# A minibinder on the surface of an S4 domain-containing protein

The surface covered by this 65-residue minibinder was a patch of loop and helix on an RNA-binding S4 domain-containing protein from a Marinimicrobia bacterium. The loop offered exposed backbone and two nonpolar side chains, and the neighboring helices added further nonpolar groups beside an aspartate.

Target sequence: MSKSYGNDIGLMDSPEEKYGKTMSISDDMIVKYFRLAADADDDKVESVEKLLADGKTNPRDVKRELGRAIVELYHGADATRSAEQHFDKVIVQKNIPDEMDEVELGSDQLLVDIIANAGLTKSKGEARRLIKQNAVKLDGETCTDINHRLSVGEEVIIKVGKRRFLKVK

Starting binder sequence: MTEEQIAILQRLDDLKAELDAKLMNGEDTTEVQRQIQETVAEGEAVGLARPLRPFILQVQEALNQ

Structure prediction before any mutation:
């Protein structure tokens, strides 16, 4: 079934599944999905083709429109709104950006030093305070030990506060 | 959706998967096509005409490969 155009979105998928699957398609499939999954006429397909070719439109915004169109067709406007809101919550809850800074440790180091030296905080004092305040996570688990050390070769994602990330490798 | 509509959509999902598998393997699709046509007609009669339009196009696209 993974080889089928448009068939990855099942008739019986929930609104959330239909929306989420739509957001996961590759950009070059957007036009085909409008035609084959969203009941789009030739004028709509042509306008989507022009938007994607204009170099100014973010394909992600076009995918959102596609997801709304598919869900509305099967489930109606209220379910569409809820499915998009659910998708947005999932993205927010992950909090992990597509790209993040990386550092490779040359020696075993204190977490406080790694955080401050990478610029995630303005000082080692700030890093210590944030660790004590439960604002620092290692691979999603809160670290409260200001004396915690990371070893050479240890791979971990450090999260400081809500939006600051560093991959250690 | 009613229980009848749900059953029809589930059956169409299953039939489309069977169609795609037979097309991939070069097998005869005459019977699965007939079952799809019959089941689509049932769905149209119980209020599924609009959501089934893209499904019909997807079947036609698969057969024109």
């Amino acid at each position: 079934m993974s080889k089928s155009y448009g068939n990855d979105i099942g008739l019986m998928d929930s609104p959330e599944e239909k929306y989420g699957k739509t957001m996961s398609i590759s950009d070059d499939m957007i036009v085909k999905y409008f035609r084959l999954a969203a009941d789009a006429d030739d004028d709509k397909v042509e306008s989507v083709e022009k938007l994607l070719a204009d170099g100014k439109t973010n394909p992600r915004d076009v995918k959102r429109e596609l997801g709304r169109a598919i869900v509305e067709l099967y489930h109606g406007a209220d379910a569409t709104r809820s499915a998009e809101q659910h998708f947005d919550k999932v993205i927010v809850q992950k909090n992990i950006p597509d790209e993040m800074d990386e550092v490779e440790l040359g020696s075993d180091q204190l977490l406080v030093d790694i955080i401050a030296n990478a610029g995630l905080t303005k000082s080692k004092g700030e890093a210590r305070r944030l660790i004590k305040q439960n604002a620092v996570k290692l691979d999603g688990e809160t670290c409260t030990d200001i004396n915690h050390r990371l070893s050479v070769g240890e791979e971990v994602i450090i999260k400081v506060g809500k939006r600051r990330f560093l991959k250690v490798k | 959706m009613t229980e009848e509509q749900i059953a029809i959509l589930q059956r169409l999902d299953d039939l489309k998967a069977e169609l795609d598998a037979k097309l991939m393997n070069g097998e005869d699709t005459t019977e699965v096509q007939r079952q799809i046509q019959e089941t689509v007609a049932e769905g149209e009669a119980v209020g599924l005409a609009r959501p089934l339009r893209p499904f019909i196009l997807q079947v036609q696209e698969a057969l024109n490969q």

All structures and effects on binding described here were computed by prediction, and none was measured in a laboratory.

In the starting design, which served as the first lead, helix 1 laid Leu9, Gln10, Leu12 and Asp13 against the target's Gly10–Met12 loop, with Asp13 hydrogen-bonded to its backbone. From binder helix 3, Phe55 also met target Leu11, while Arg50, Pro51, Pro54, Gln58 and Glu61 between them covered target Leu36, Ala37, Leu73 and Tyr74. Binder Arg53 formed a salt bridge with target Asp39.

## 1. A17S

The A17S mutant kept the predicted binding strength of the starting design. Neither alanine nor serine at this helix 1 position held a steady contact with the target. The binder shifted, and its Leu9 and Asp13 lost some loop contacts without evident cost. The substitution was not kept.

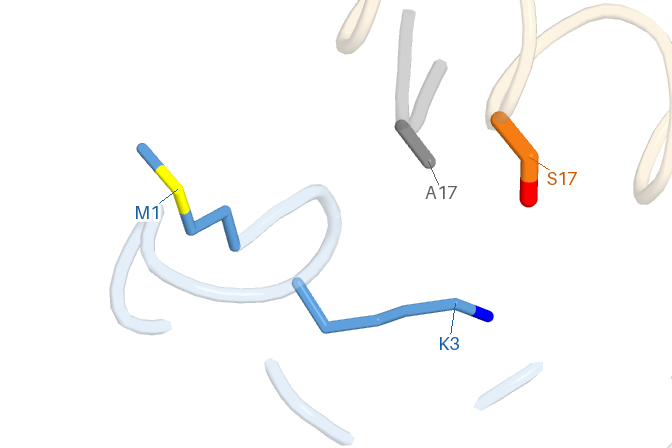
A17S near target Met1 and Lys3, with the old side chain in gray, the new one in orange and target residues in blue. The close-ups each come from a single predicted structure, whose polar contacts are dashed; a bond that most other predictions lack is treated as absent in the text.

## 2. L9V and P54S

The model indicated that L9V with P54S weakened the interface, and both were dropped. Binder Leu9 had rested on target Leu11 and Met12, and Pro54 on target Ala37, Asp39 and Leu73. The mutant could not be placed reliably. Both substitutions removed nonpolar surface, so either might have been responsible.

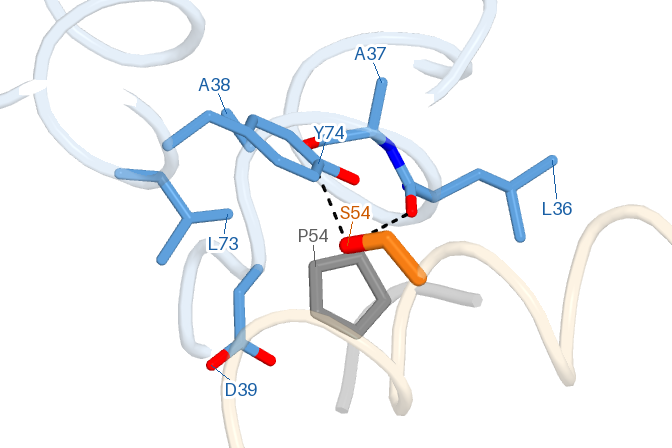
P54S with target Leu36, Ala37, Asp39, Leu73 and Tyr74.

## 3. Q58M

When Q58M was modeled, the stability of the complex was essentially unaffected. On helix 3, glutamine had lain against target Leu36 and hydrogen-bonded to its backbone. In a shifted pose, methionine met target Tyr5 instead and bonded to it through its own backbone. One set of contacts apparently compensated for another, and the lead stayed unchanged.

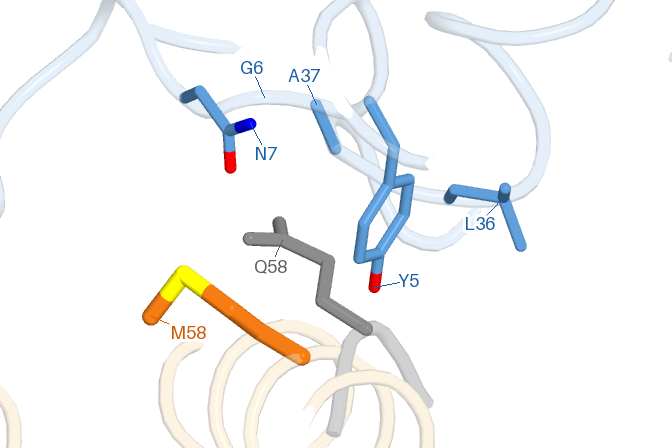
Q58M with target Tyr5, Gly6, Asn7, Leu36 and Ala37.

## 4. L9W

In summary, L9W was a predicted setback and was discarded. Leucine had contacted target Leu11 and Met12, whereas tryptophan left the binder without a dependable placement. Its rigid double ring may have been awkward to accommodate there, although no contacts were available to confirm this.

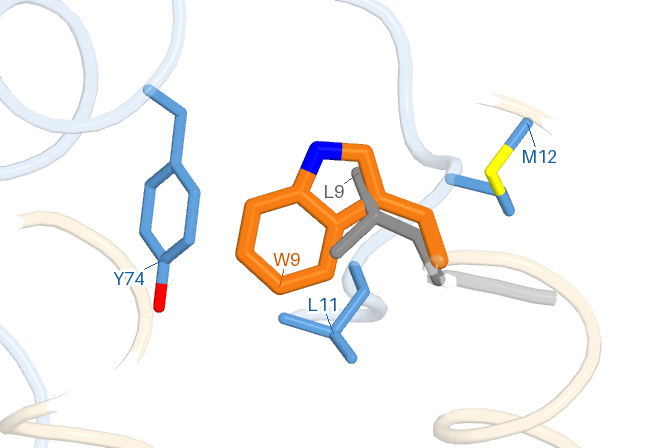
L9W with target Leu11, Met12 and Tyr74.

## 5. A17R

The interaction made by the A17R mutant was computed to match that of the current lead, which remained in place. Arginine, like alanine, found no lasting partner despite its length and charge. Binder Leu9 and Asp13 gave up the same loop contacts as in the serine mutant.

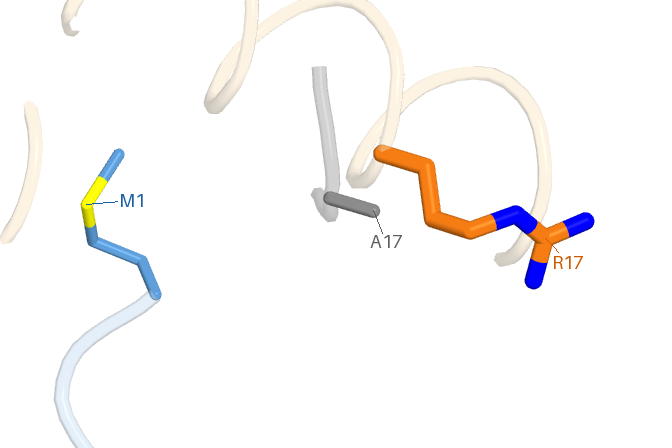
A17R with target Met1.

## 6. A17F

According to the model, A17F left the strength of the interface intact, and it was not adopted. The ring only grazed target Ser2. Binder Met1 gained a contact with target Tyr74, while some loop contacts lapsed. Position 17 seemed too peripheral for added bulk to matter.

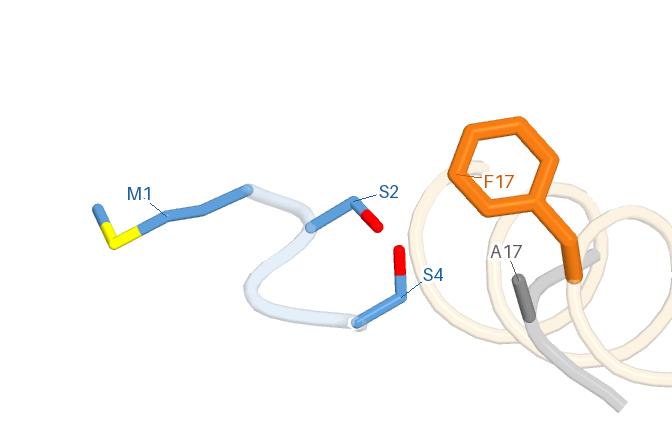
A17F with target Met1, Ser2 and Ser4.

## 7. D20F and P54D

When D20F and P54D were modeled together, the complex was severely destabilized, and the pair was rejected. Asp20 on helix 1 had only brushed target Met1, whereas Pro54 had sat against target Ala37, Asp39 and Leu73. No trustworthy pose emerged. A carboxylate among nonpolar groups and beside target Asp39 was a plausible cause, but its effect could not be separated from that of D20F.

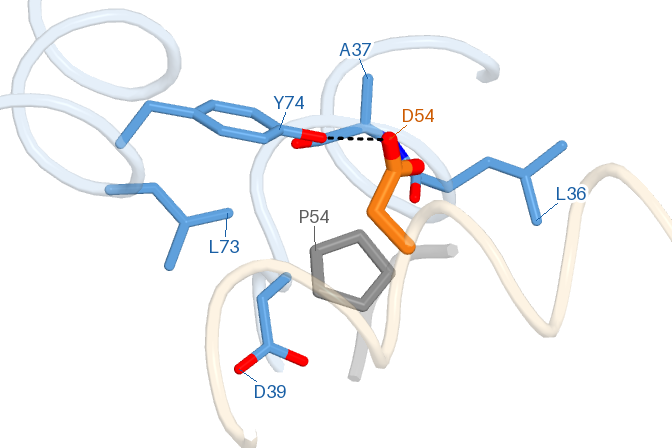
P54D with target Leu36, Ala37, Asp39, Leu73 and Tyr74.

## 8. R50I

R50I amounted to a neutral change in predicted binding and was not retained. On helix 3, arginine had leaned on target Leu73, which the shorter isoleucine scarcely reached. That contact therefore seemed to contribute little in this design.

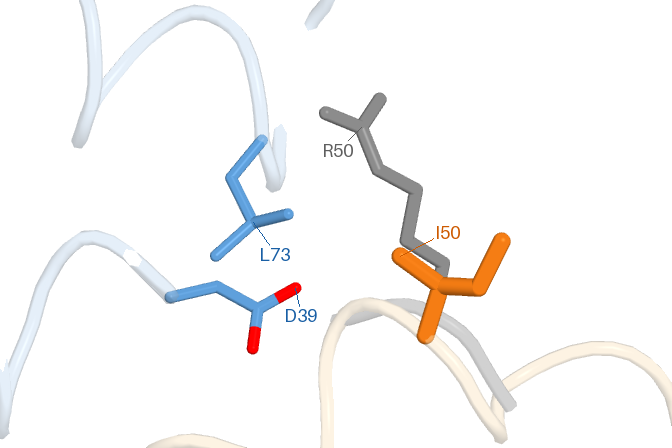
R50I with target Asp39 and Leu73.

## 9. L12K and A17G

The mutant carrying L12K and A17G lost a great deal of predicted strength against the current lead and was set aside. Binder Leu12 had covered target Leu11, while Ala17 had no regular partner, and the mutant found no convincing pose. Lysine may have spoiled a nonpolar contact, glycine may have loosened helix 1, or both.

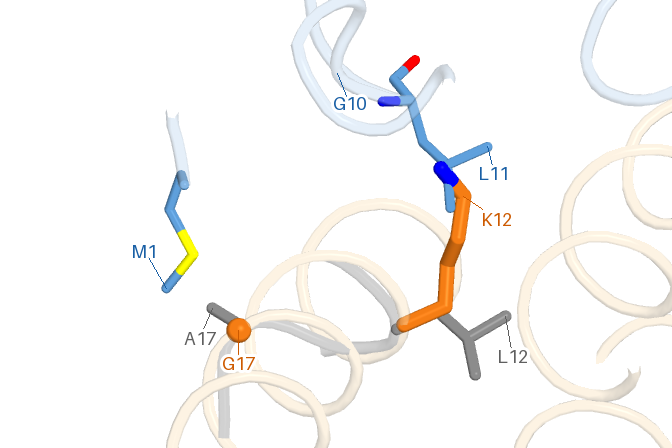
L12K and A17G laid onto the earlier design's pose, with target Met1, Gly10 and Leu11.

## 10. K16H

The model found the interface about as strong with K16H as without it, so the lead stood. Neither lysine nor histidine at this helix 1 site engaged the target consistently. The binder moved and its Leu9 left target Leu11 and Met12, but the contacts did not explain why this carried no penalty.

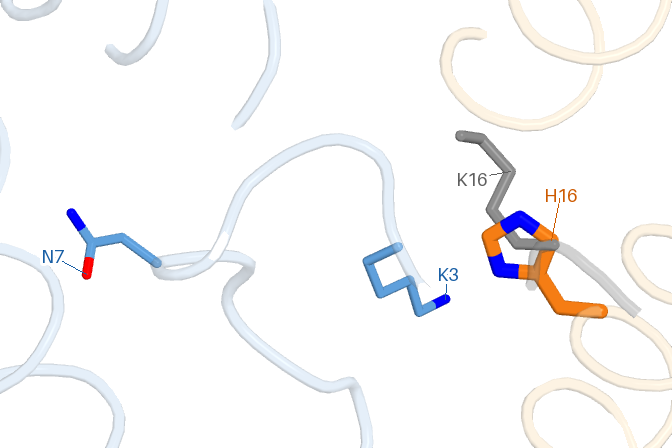
K16H with target Lys3 and Asn7.

## 11. K16Q and A17Q

Modeling K16Q with A17Q left the complex about equally stable, and neither was carried forward. Binder Gln16 made only glancing contact with target Met1, and Gln17 made none that persisted. Like the residues they replaced, both glutamines appeared to lie at the margin of the site.

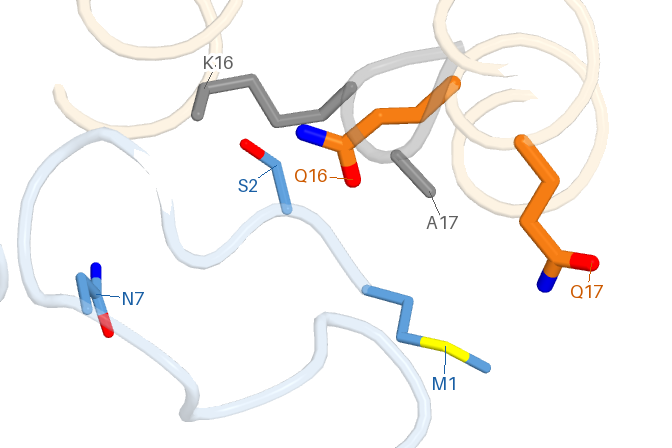
K16Q and A17Q with target Met1, Ser2 and Asn7.

## 12. L9F

The prediction for L9F was a large improvement, and this mutant became the current lead. Phenylalanine preserved leucine's contacts with target Leu11 and Met12 and also reached target Tyr74, bridging the loop and a helix. Elsewhere, binder Asp20 came against target Tyr5. Given the earlier result with tryptophan, the gain probably reflected fit more than sheer size.

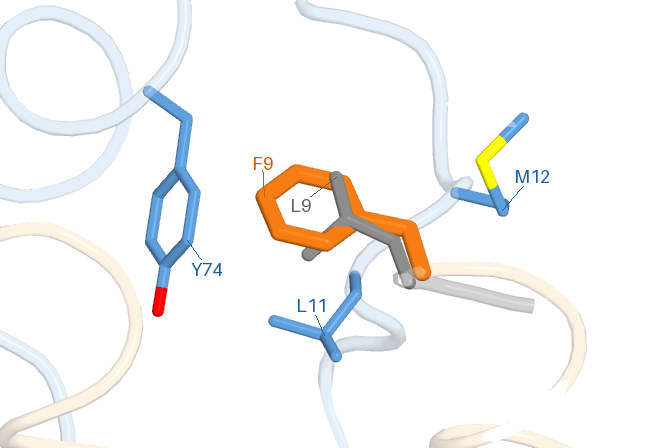
L9F with target Leu11, Met12 and Tyr74.

## 13. I6N

The I6N mutant retained the computed strength of the current lead but did not replace it. Asparagine on helix 1 lay against target Met12 as isoleucine had, although binder Leu52 lost touch with target Leu11. A nonpolar side chain did not appear essential at position 6.

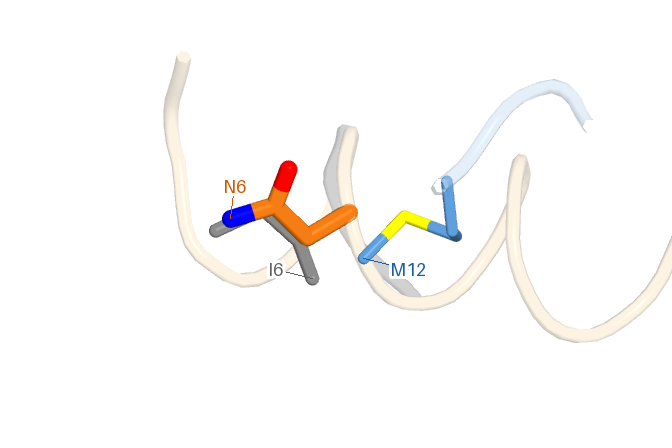
I6N with target Met12.

## 14. P51F and L57Y

In the model, P51F with L57Y strengthened the interface, and both helix 3 substitutions joined L9F in the lead. Binder Phe51 kept proline's packing and backbone hydrogen bond with target Tyr74 and added target Leu73. Where Leu57 had skimmed target Arg35 and Leu36, tyrosine settled against target Met29, Lys32, Tyr33 and Leu36.

Binder Gln58 also exchanged its hydrogen bond to target Leu36 for bonds to target Tyr33 and the backbone of Ile9. The broader aromatic surfaces probably helped, but neither substitution was tested alone.

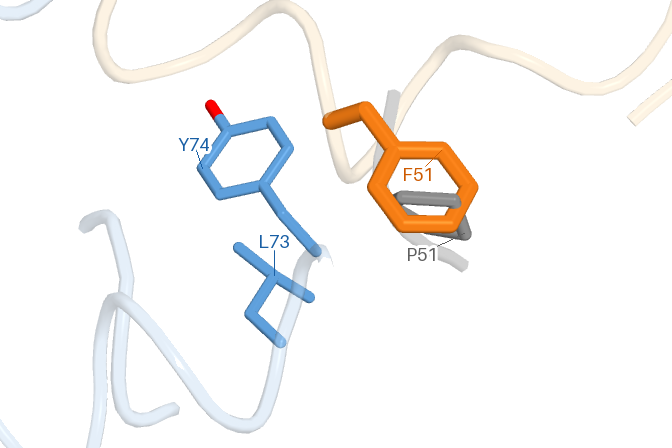
P51F with target Leu73 and Tyr74.

## 15. L12R

When L12R was modeled, the complex was greatly destabilized, and the substitution was rejected. Leucine had rested on target Leu11, and with arginine no reliable pose remained. This single change suggested that a long, charged side chain was unsuited to that nonpolar contact, consistent with the earlier mutant containing L12K.

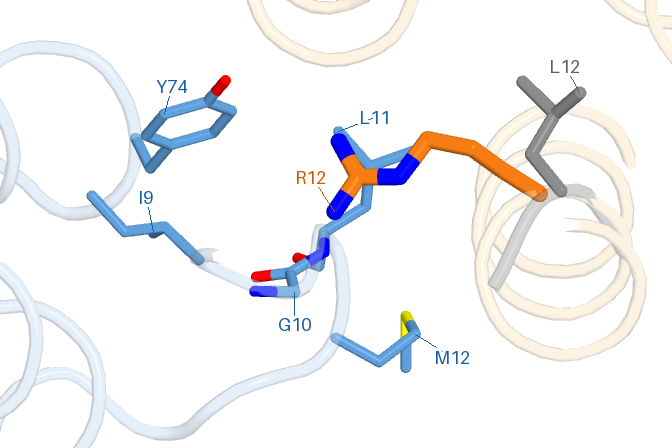
L12R laid onto the earlier design's pose, with target Ile9, Gly10, Leu11, Met12 and Tyr74.

## 16. P54L

P54L was a predicted improvement and was added to the lead. Proline had by then contacted target Leu36 and Ala37. Leucine kept both, extended to target Ile9 and Tyr33, and formed a backbone-to-backbone hydrogen bond with target Leu36. Its longer nonpolar side chain and its backbone NH, which proline lacks, may both have contributed. Binder Arg50 gained a salt bridge to target Asp39, while binder Tyr57 and Gln58 lost their interactions with target Tyr33.

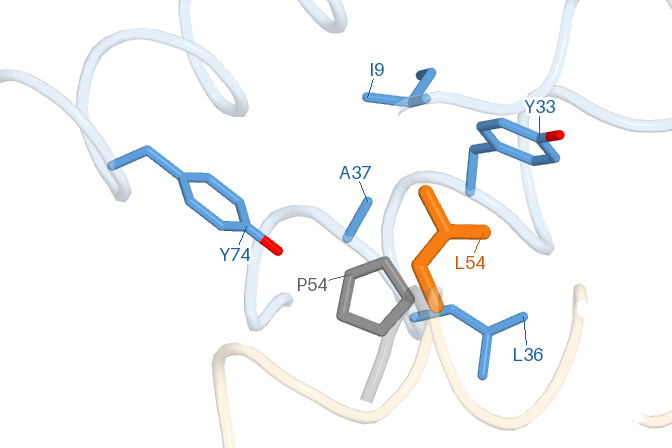
P54L with target Ile9, Tyr33, Leu36, Ala37 and Tyr74.

## 17. F9M and F51L

The mutant combining F9M and F51L held the predicted strength of the current lead, which kept its phenylalanines. Binder Met9 still reached target Leu11, Met12 and Tyr74. Binder Leu51 still covered target Leu73 and Tyr74, with the backbone hydrogen bond preserved. Nonpolar reach thus seemed more important than aromatic character at these positions.

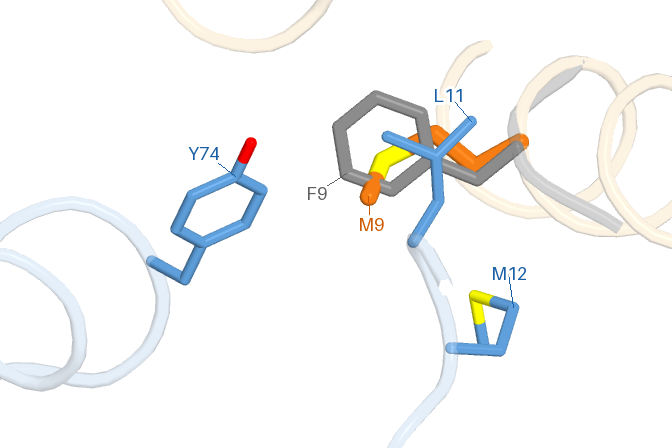
F9M with target Leu11, Met12 and Tyr74.

## 18. F9W and Y57L

Taken together, F9W and Y57L were a large predicted setback, and neither was kept. Binder Trp9 touched the same three target residues as phenylalanine. At position 57, leucine kept target Lys32 and Leu36 but exchanged Met29 for Tyr33. Binder Leu54 lost its packing and hydrogen bond with target Leu36, and new contacts elsewhere did not compensate. Crowding by tryptophan, loss of the tyrosine ring, or both may have been responsible.

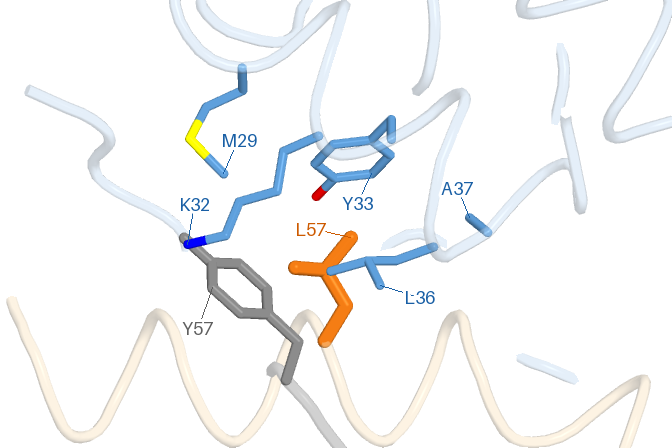
Y57L with target Met29, Lys32, Tyr33, Leu36 and Ala37.

## The resulting design and the target's preferences

The best design was mutant 16, which carried L9F, P51F, P54L and L57Y. It was predicted to bind far better than the starting design, and its interface was modeled with confidence.

Final binder sequence: MTEEQIAIFQRLDDLKAELDAKLMNGEDTTEVQRQIQETVAEGEAVGLARFLRLFIYQVQEALNQ

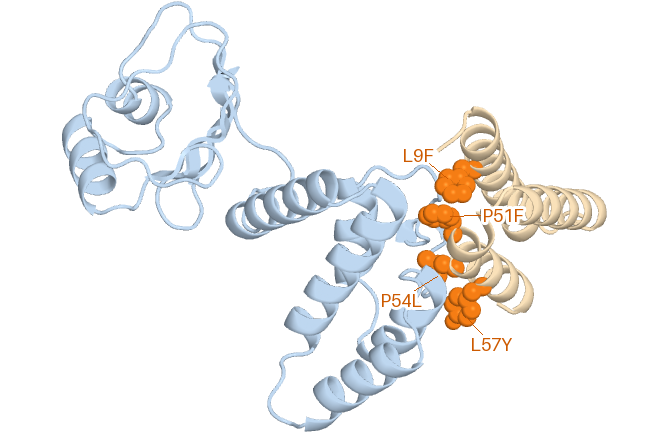
The whole final complex, with the target in pale blue, the binder in pale orange and the side chains that differ from the start as orange spheres.

On binder helix 1, the predictions favored a nonpolar residue at position 9 able to span target Leu11, Met12 and Tyr74, either phenylalanine or, in one double mutant, methionine. They also favored keeping Leu12 against target Leu11. Binder Asp13 hydrogen-bonded to the loop backbone, though it was never varied.

On helix 3, they favored leucine at position 54, among target Ile9, Tyr33, Leu36 and Ala37. They also favored phenylalanine or leucine at 51, over target Leu73 and Tyr74, in combination with tyrosine at 57, against target Met29, Lys32 and Leu36.

The predictions argued against tryptophan at binder position 9 and positive charge at 12. Serine or aspartate at 54 and a return to leucine at 57 were also suspect, although each appeared only in a double mutant. Single substitutions at 6, 16, 17, 50 and 58 made little difference. Overall, the modeled gains came with well-fitted nonpolar and aromatic side chains that each touched several target residues.